# Shaping a nanobody against SsgA

A tryptophan on a helix of the sporulation and cell division protein SsgA stood out in the site covered by this nanobody.

Target sequence: MHRDHSPLRARSAPELVPSLLLDIDQLLDEFTRLPMRARFRFDPDMAAVVTVEFLADRGPSLFWHIGRELLYRGVSSMSGSADVRMWPTLPSERPTSWLLLESEEVEALFELPTGPLTQWLDATYRIVPAEREMDGLDWDGFLRELLDDAPGTPSE

Starting binder: QVQLQESGGGLVQAGGSLRLSCAASGRTLSTYIMAWFRQTPGKEREFVAAIFSSSGNTLYADSVKGRLTISRGNAKNTVSLQMNVLKPDDTAVYYCAAKVWSGSDAKNYWGQGTQVTVSS

Computed backbone of the complex, before any changes:
Amino acid sequence: MHRDHSPLRARSAPELVPSLLLDIDQLLDEFTRLPMRARFRFDPDMAAVVTVEFLADRGPSLFWHIGRELLYRGVSSMSGSADVRMWPTLPSERPTSWLLLESEEVEALFELPTGPLTQWLDATYRIVPAEREMDGLDWDGFLRELLDDAPGTPSE
Amino acid sequence: QVQLQESGGGLVQAGGSLRLSCAASGRTLSTYIMAWFRQTPGKEREFVAAIFSSSGNTLYADSVKGRLTISRGNAKNTVSLQMNVLKPDDTAVYYCAAKVWSGSDAKNYWGQGTQVTVSS
């Protein structure tokens, strides 16, 4: 997935915080685990939300937008509500967390190793700290997008 | 599907207060921004305030800082706009809007608007 953009020389910052490719398991039932991978992407211009791509062996990948703070807290405690919940598994030498996705069309449970995820999230917070998440938003673009969908607003 | 409904508008004297509410019905979601806009006839809609669901972080237009406060409401998926020390210039239709990240999508929703009229 790529977004062309303007101003022309602005782009994502892949060298500052490269995407994380994480080996995970999907739990299909009590006895069946499907190993797979997930890619986590950080956009400093929308720092409060992480894009997670669940890489399918067959068919299209599933993309999910997940709050950055939700992920960070889910490493060590119950986090999220409704359609996205994350919480740690039992303590072990290789700490993991459960990630539960629920929508009308998807119900999926994943187990994620949290060591690499924590390191990656720490890197994102060094670029855009929690208290500056709203400072970095492209509010002009955000407002324009909302207004383009407003009733009676001509599309551009 | 998400539907937004504003309430709390009406007529108030200058210097007075109103509390607007916006309730989202439909599925409860974890990741969204709710925002207030306002519009006077013949002008473009103007941003007033926004709140991010997970962090509770807020953002205000400079014109309303200190007088208007956005907060989470008592009910789930509800936000409020407390409007104090109202001026005739605050007269407008106030719209609730939301950007909702649900699964692979990010969708925008608008309410129908509620009229606020501030008389001198």

All structures and binding outcomes here were computed, not measured. Numbering is sequential along each chain, without an antibody scheme.

That tryptophan, Trp139, lay against binder Ala50 and Leu59, while the framework covered target Leu143 and Leu146. CDR3 paired its backbone with the target strand carrying Phe63 and His65, and CDR1 reached target Ala82 and Asp83. Each step mutated the template, meaning the best design so far.

## 1. A50V+S54F+N57Q

In CDR2, Ala50 rested on target Trp139, Ser54 grazed target Glu69, and Asn57 skimmed target Ala130, Glu133 and Met134. Predicted binding after the mutations was on par with that of the template, which was retained.

Val50 still met target Trp139, and Gln57 met Met134. Phe54 took over target Ala48 and Val49 from binder Phe52, suggesting that packing was mostly redistributed.

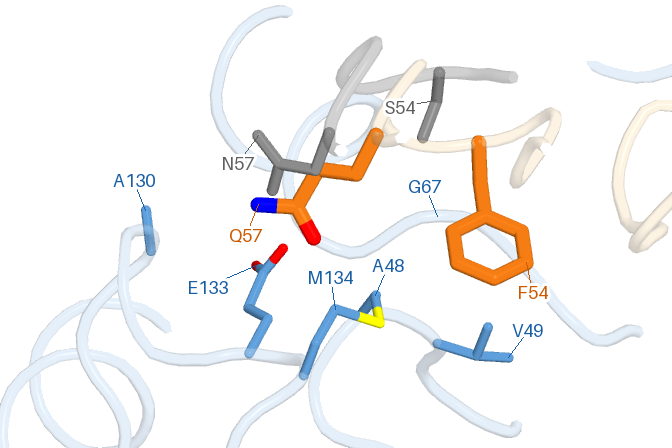
S54F+N57Q near target Ala48, Val49 and Met134, with old side chains gray, new ones orange and target residues blue. Here and below, any dashes link polar atoms that lie close in one sampled model; the text goes by what most predictions agree on, which may be fewer bonds.

## 2. S30G+G103S

Binder Ser30 hydrogen-bonded to target Asp83, and Gly103 paired backbones with target His65. According to the prediction, these mutations made the binder worse at holding the target, and they were dropped.

Neither new residue kept those bonds, and binder Ser104 lost target Phe63. Losing either the CDR1 anchor or the strand pairing could explain the decline.

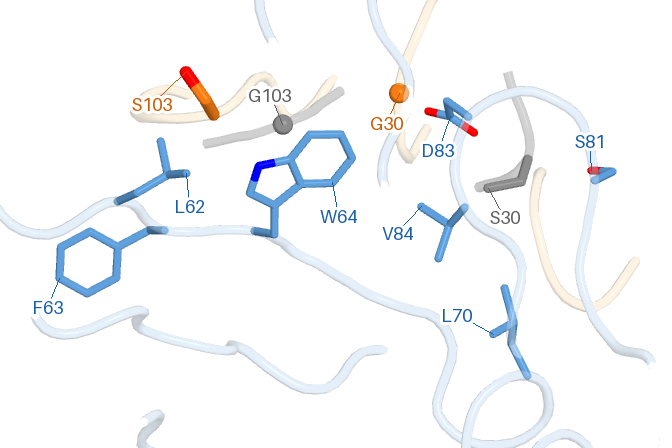
S30G+G103S near target Phe63, Trp64 and Asp83.

## 3. T28I+W101V+S104Q

Binder Thr28 touched target Ala82, Trp101 covered target Met46, Val49 and His65, and Ser104 paired with target Phe63. The modelled interface was likely as good as the template's, so the template stayed.

Ile28 made little contact, but Val101 still covered target Met46 and Val49. Gln104 exchanged its pairing for packing against target Leu62 and Trp64 and a hydrogen bond to target Ser103, perhaps offsetting the losses.

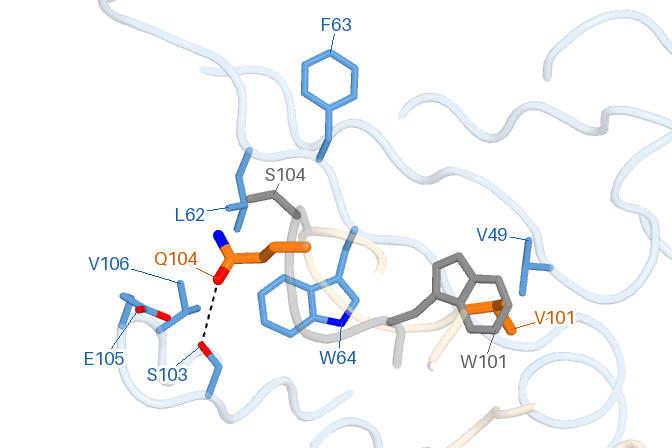
W101V+S104Q near target Val49, Leu62, Trp64 and Ser103.

## 4. S102Y

Ser102 in CDR3 only brushed target Asp83. Predicted binding after S102Y was better than that of the template, and the mutation was carried forward.

Tyr102 lay against target Asp83 and Ser103, and the binder's Gly103 backbone bonded to Asp83. The ring probably covered surface beyond serine's reach, outweighing backbone bonds lost at binder Ser30 and Ser104.

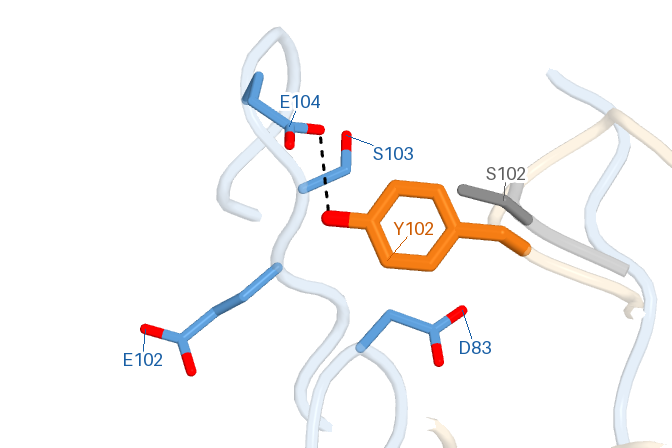
S102Y near target Asp83, Ser103 and Glu104.

## 5. T58V

Thr58 in CDR2 scarcely reached target Met134. The prediction made the binder no better or worse at holding the target, and threonine stayed.

Val58 had no stable contact, suggesting that the missing hydroxyl had contributed little.

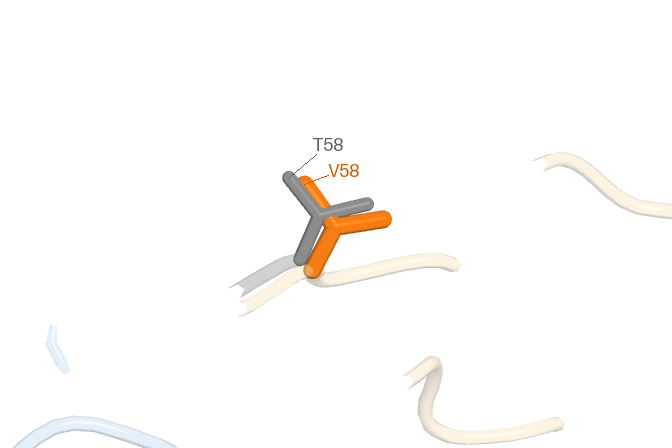
T58V, with no target residue close enough to draw.

## 6. T28Y+S55Y

Binder Thr28 sat against target Ala82, and the Ser55 backbone bonded to target Glu69. The computed interface was likely worse than the template's, and the pair was discarded.

Tyr28 only grazed the target, while Tyr55 leaned on Glu69 without the bond. Binder Tyr102 gained a bond to target Glu104, but Gly103 lost its bond to target Asp83. One or both rings may have been too bulky.

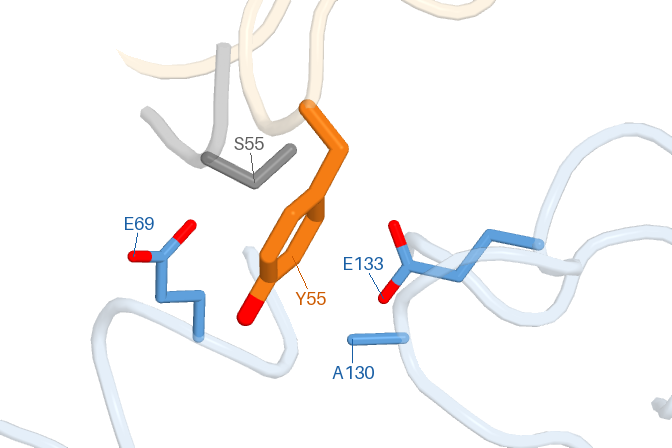
S55Y near target Glu69, Ala130 and Glu133.

## 7. Y102D

Binder Tyr102 covered target Asp83 and Ser103. Binding after Y102D was predicted to be worse than the template's, so tyrosine remained.

Asp102 hardly touched the target, and backbone bonds from CDR3 to target Asp83 and His65 disappeared. Removing the ring and placing a carboxylate near Asp83 probably both hurt.

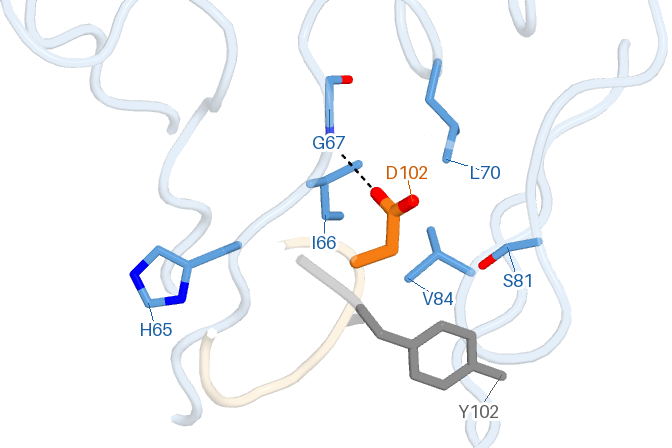
Y102D near target His65, Ser81 and Val84, with the old binder laid onto the new pose.

## 8. F52D+S54T

In CDR2, Phe52 rested on target Ala48 and Val49, and Ser54 brushed target Glu69. According to the prediction, the pair made the binder better at holding the target, and both entered the template.

Thr54 packed against target Glu69 and Leu70, while Asp52 sat beside target Glu133 despite their like charges. In CDR1, Ser30 regained its backbone bond to target Asp83, Thr31 bonded to target Gly67, and Ile33 met target Met134. Closer seating of CDR1 may explain the gain, which could not be assigned to either mutation alone.

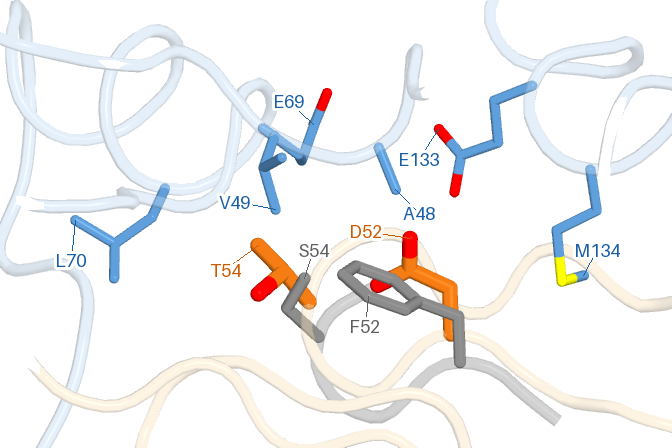
F52D+S54T near target Ala48, Val49, Glu69, Leu70 and Glu133.

## 9. N57H+G103Q

Binder Asn57 bonded to the backbone of target Ala130 and touched Glu133, while Gly103 paired with target His65. The predicted interface was likely equal to the template's, and neither mutation was kept.

His57 lay against target Ala130 and Glu131. Gln103 preserved the pairing, so glycine was not required for it, and bonded to target Ser103 and Glu105. A lost salt bridge between binder Arg27 and target Glu104 may have cancelled those gains.

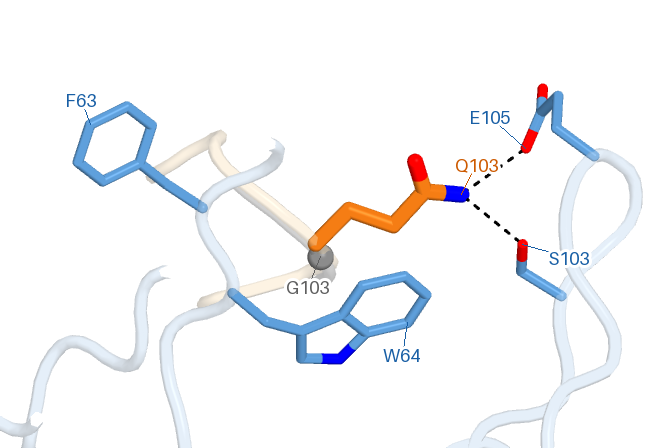
G103Q near target Trp64, Ser103 and Glu105.

## 10. I33W+T54W+Y102N

Binder Ile33 touched target Met134, Thr54 met target Glu69 and Leu70, and Tyr102 covered target Asp83 and Ser103. Predicted binding after these mutations was far worse than the template's, and they were rejected.

The binder could not be placed reliably, leaving its contacts unknown. Crowding by two tryptophans and loss of the tyrosine ring were plausible causes.

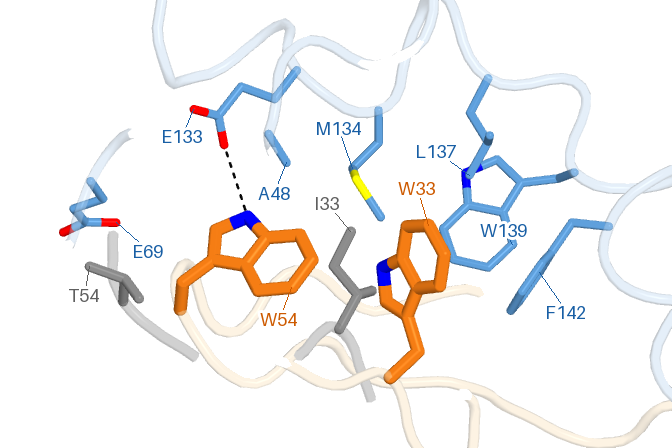
I33W+T54W with target Glu69, Met134 and Trp139.

## 11. I33V+G103S+S104I

Binder Ile33 rested on target Met134, Gly103 and Ser104 bonded to target His65, and Ser104 also touched target Phe63. The prediction made this variant far worse at holding the target, and the template stood.

No trustworthy arrangement emerged. G103S had also featured in step 2, hinting at disturbed strand pairing, but it was never tested alone.

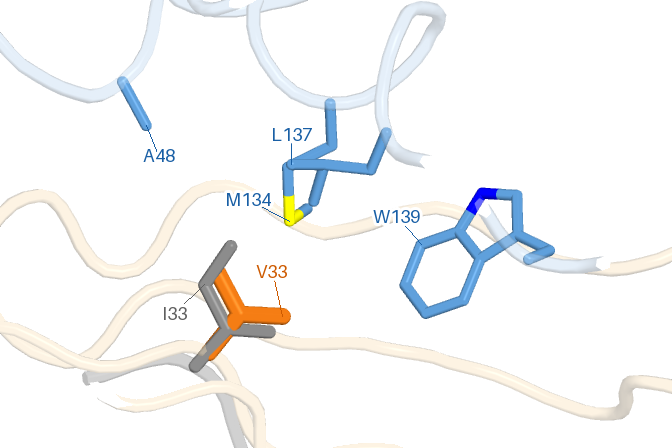
I33V with target Met134, Leu137 and Trp139.

## 12. T58M

Binder Thr58 made only glancing contact with target Met134. The computed interface for T58M was likely level with that of the template, which stayed.

Met58 made equally little contact despite its length, consistent with a position at the rim.

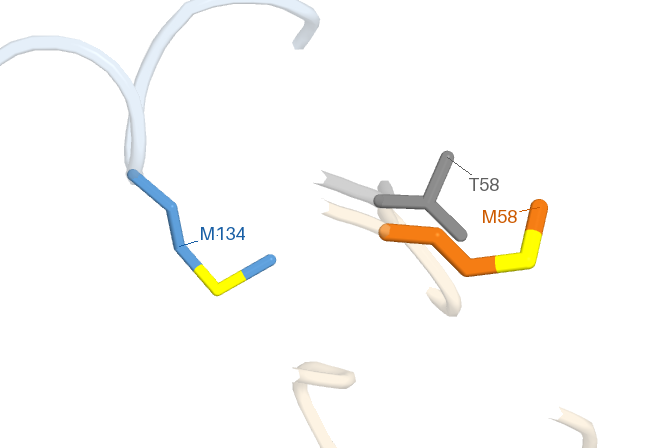
T58M near target Met134.

## 13. N57K

Binder Asn57 bonded to target Ala130 and leaned on Glu133. Expected binding after N57K was on par with the template's, and lysine was not adopted.

Lys57 lay along target Ala130, Glu131 and Glu133 without forming a salt bridge. The extra packing perhaps just replaced the lost hydrogen bond.

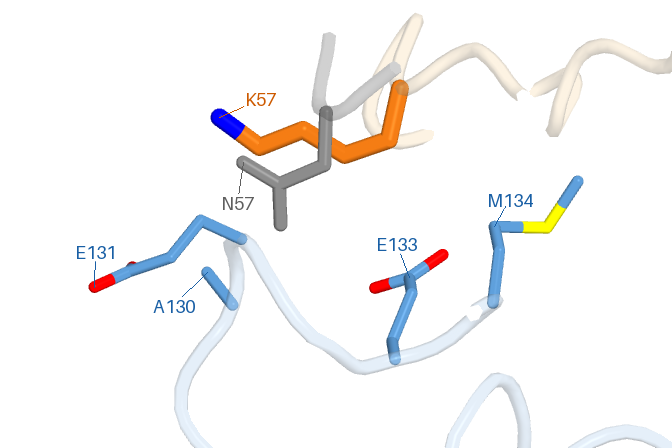
N57K near target Ala130, Glu131 and Glu133.

## 14. T31N

Thr31 in CDR1 hydrogen-bonded to the backbone of target Gly67. According to the prediction, T31N made the binder worse at holding the target, so threonine was kept.

Asn31 only skimmed target Val49, Ile66 and Gly67, and binder Ser30 lost its backbone bond to target Asp83. The longer amide probably could not reproduce the hydroxyl's geometry.

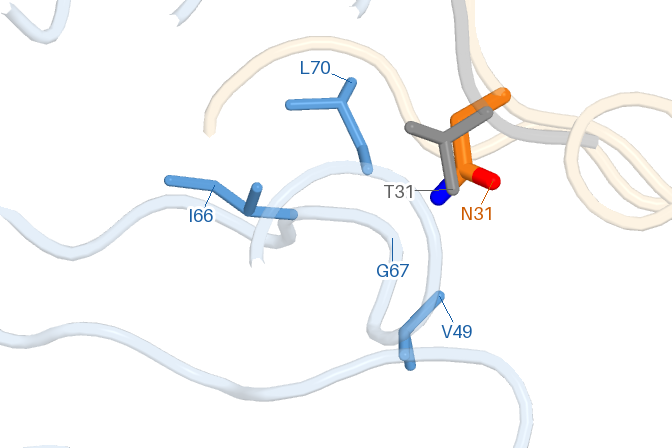
T31N near target Val49, Ile66 and Gly67.

## 15. T28S+N57S+T58E

Binder Thr28 touched target Ala82, Asn57 engaged target Ala130 and Glu133, and Thr58 grazed target Met134. The predicted interface was likely better than the template's, and all three mutations were adopted.

Each new residue kept its predecessor's contacts. Binder Tyr102 gained a bond to the backbone of target Glu104, but that had also appeared in step 6, so the contacts did not clearly explain the improvement.

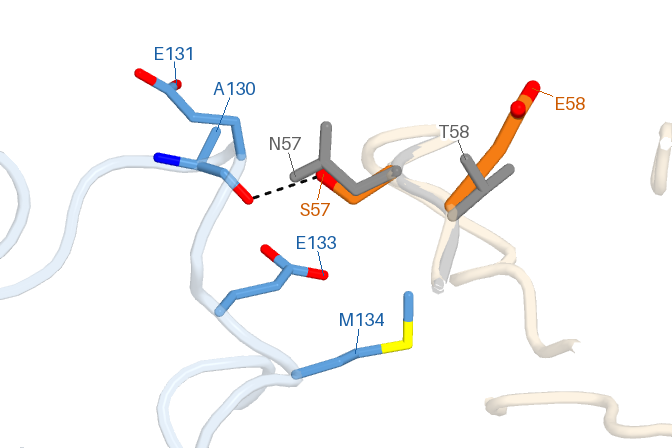
N57S+T58E near target Ala130, Glu133 and Met134.

## The resulting design

Best design overall: QVQLQESGGGLVQAGGSLRLSCAASGRSLSTYIMAWFRQTPGKEREFVAAIDSTSGSELYADSVKGRLTISRGNAKNTVSLQMNVLKPDDTAVYYCAAKVWYGSDAKNYWGQGTQVTVSS

It carried T28S+F52D+S54T+N57S+T58E+S102Y and was predicted to bind far better than the starting binder, with a confidently modelled interface.

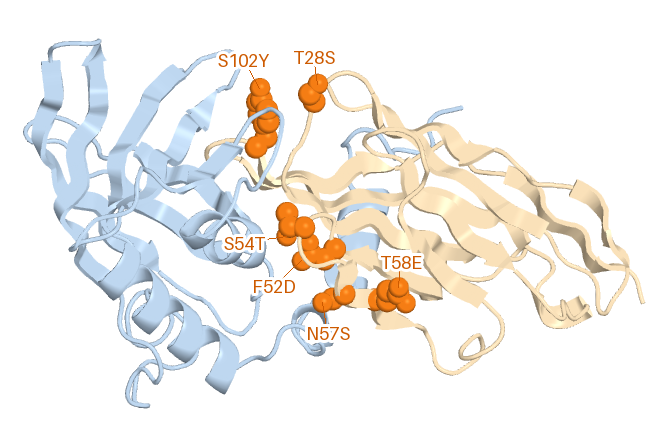
The final complex, with the target pale blue, the binder pale orange and side chains that differ from the start as orange spheres.

## What SsgA wanted from a binder

The best prediction placed nonpolar side chains over target Met134, Trp139, Phe142, Leu143 and Leu146. Binder Ile33, Phe37, Phe47, Ala50, Leu59 and Trp110 supplied much of this cover, although most were never varied.

In CDR3, the predictions favored backbone pairing with target His65, a hydrophobic residue at 101 and, most clearly, tyrosine at 102 against target Asp83 and Ser103. In CDR1 they favored small hydroxyl side chains at 30 and 31, bonded to target Asp83 and Gly67. In CDR2, Asp52 and Thr54 were favored as a pair, while 57 and 58 tolerated varied chemistry.

The predictions disfavored aspartate at binder position 102 and asparagine at 31. On weaker evidence from combined mutations, they also argued against glycine at 30, serine at 103, replacing Ile33, and tyrosines at 28 and 55 together.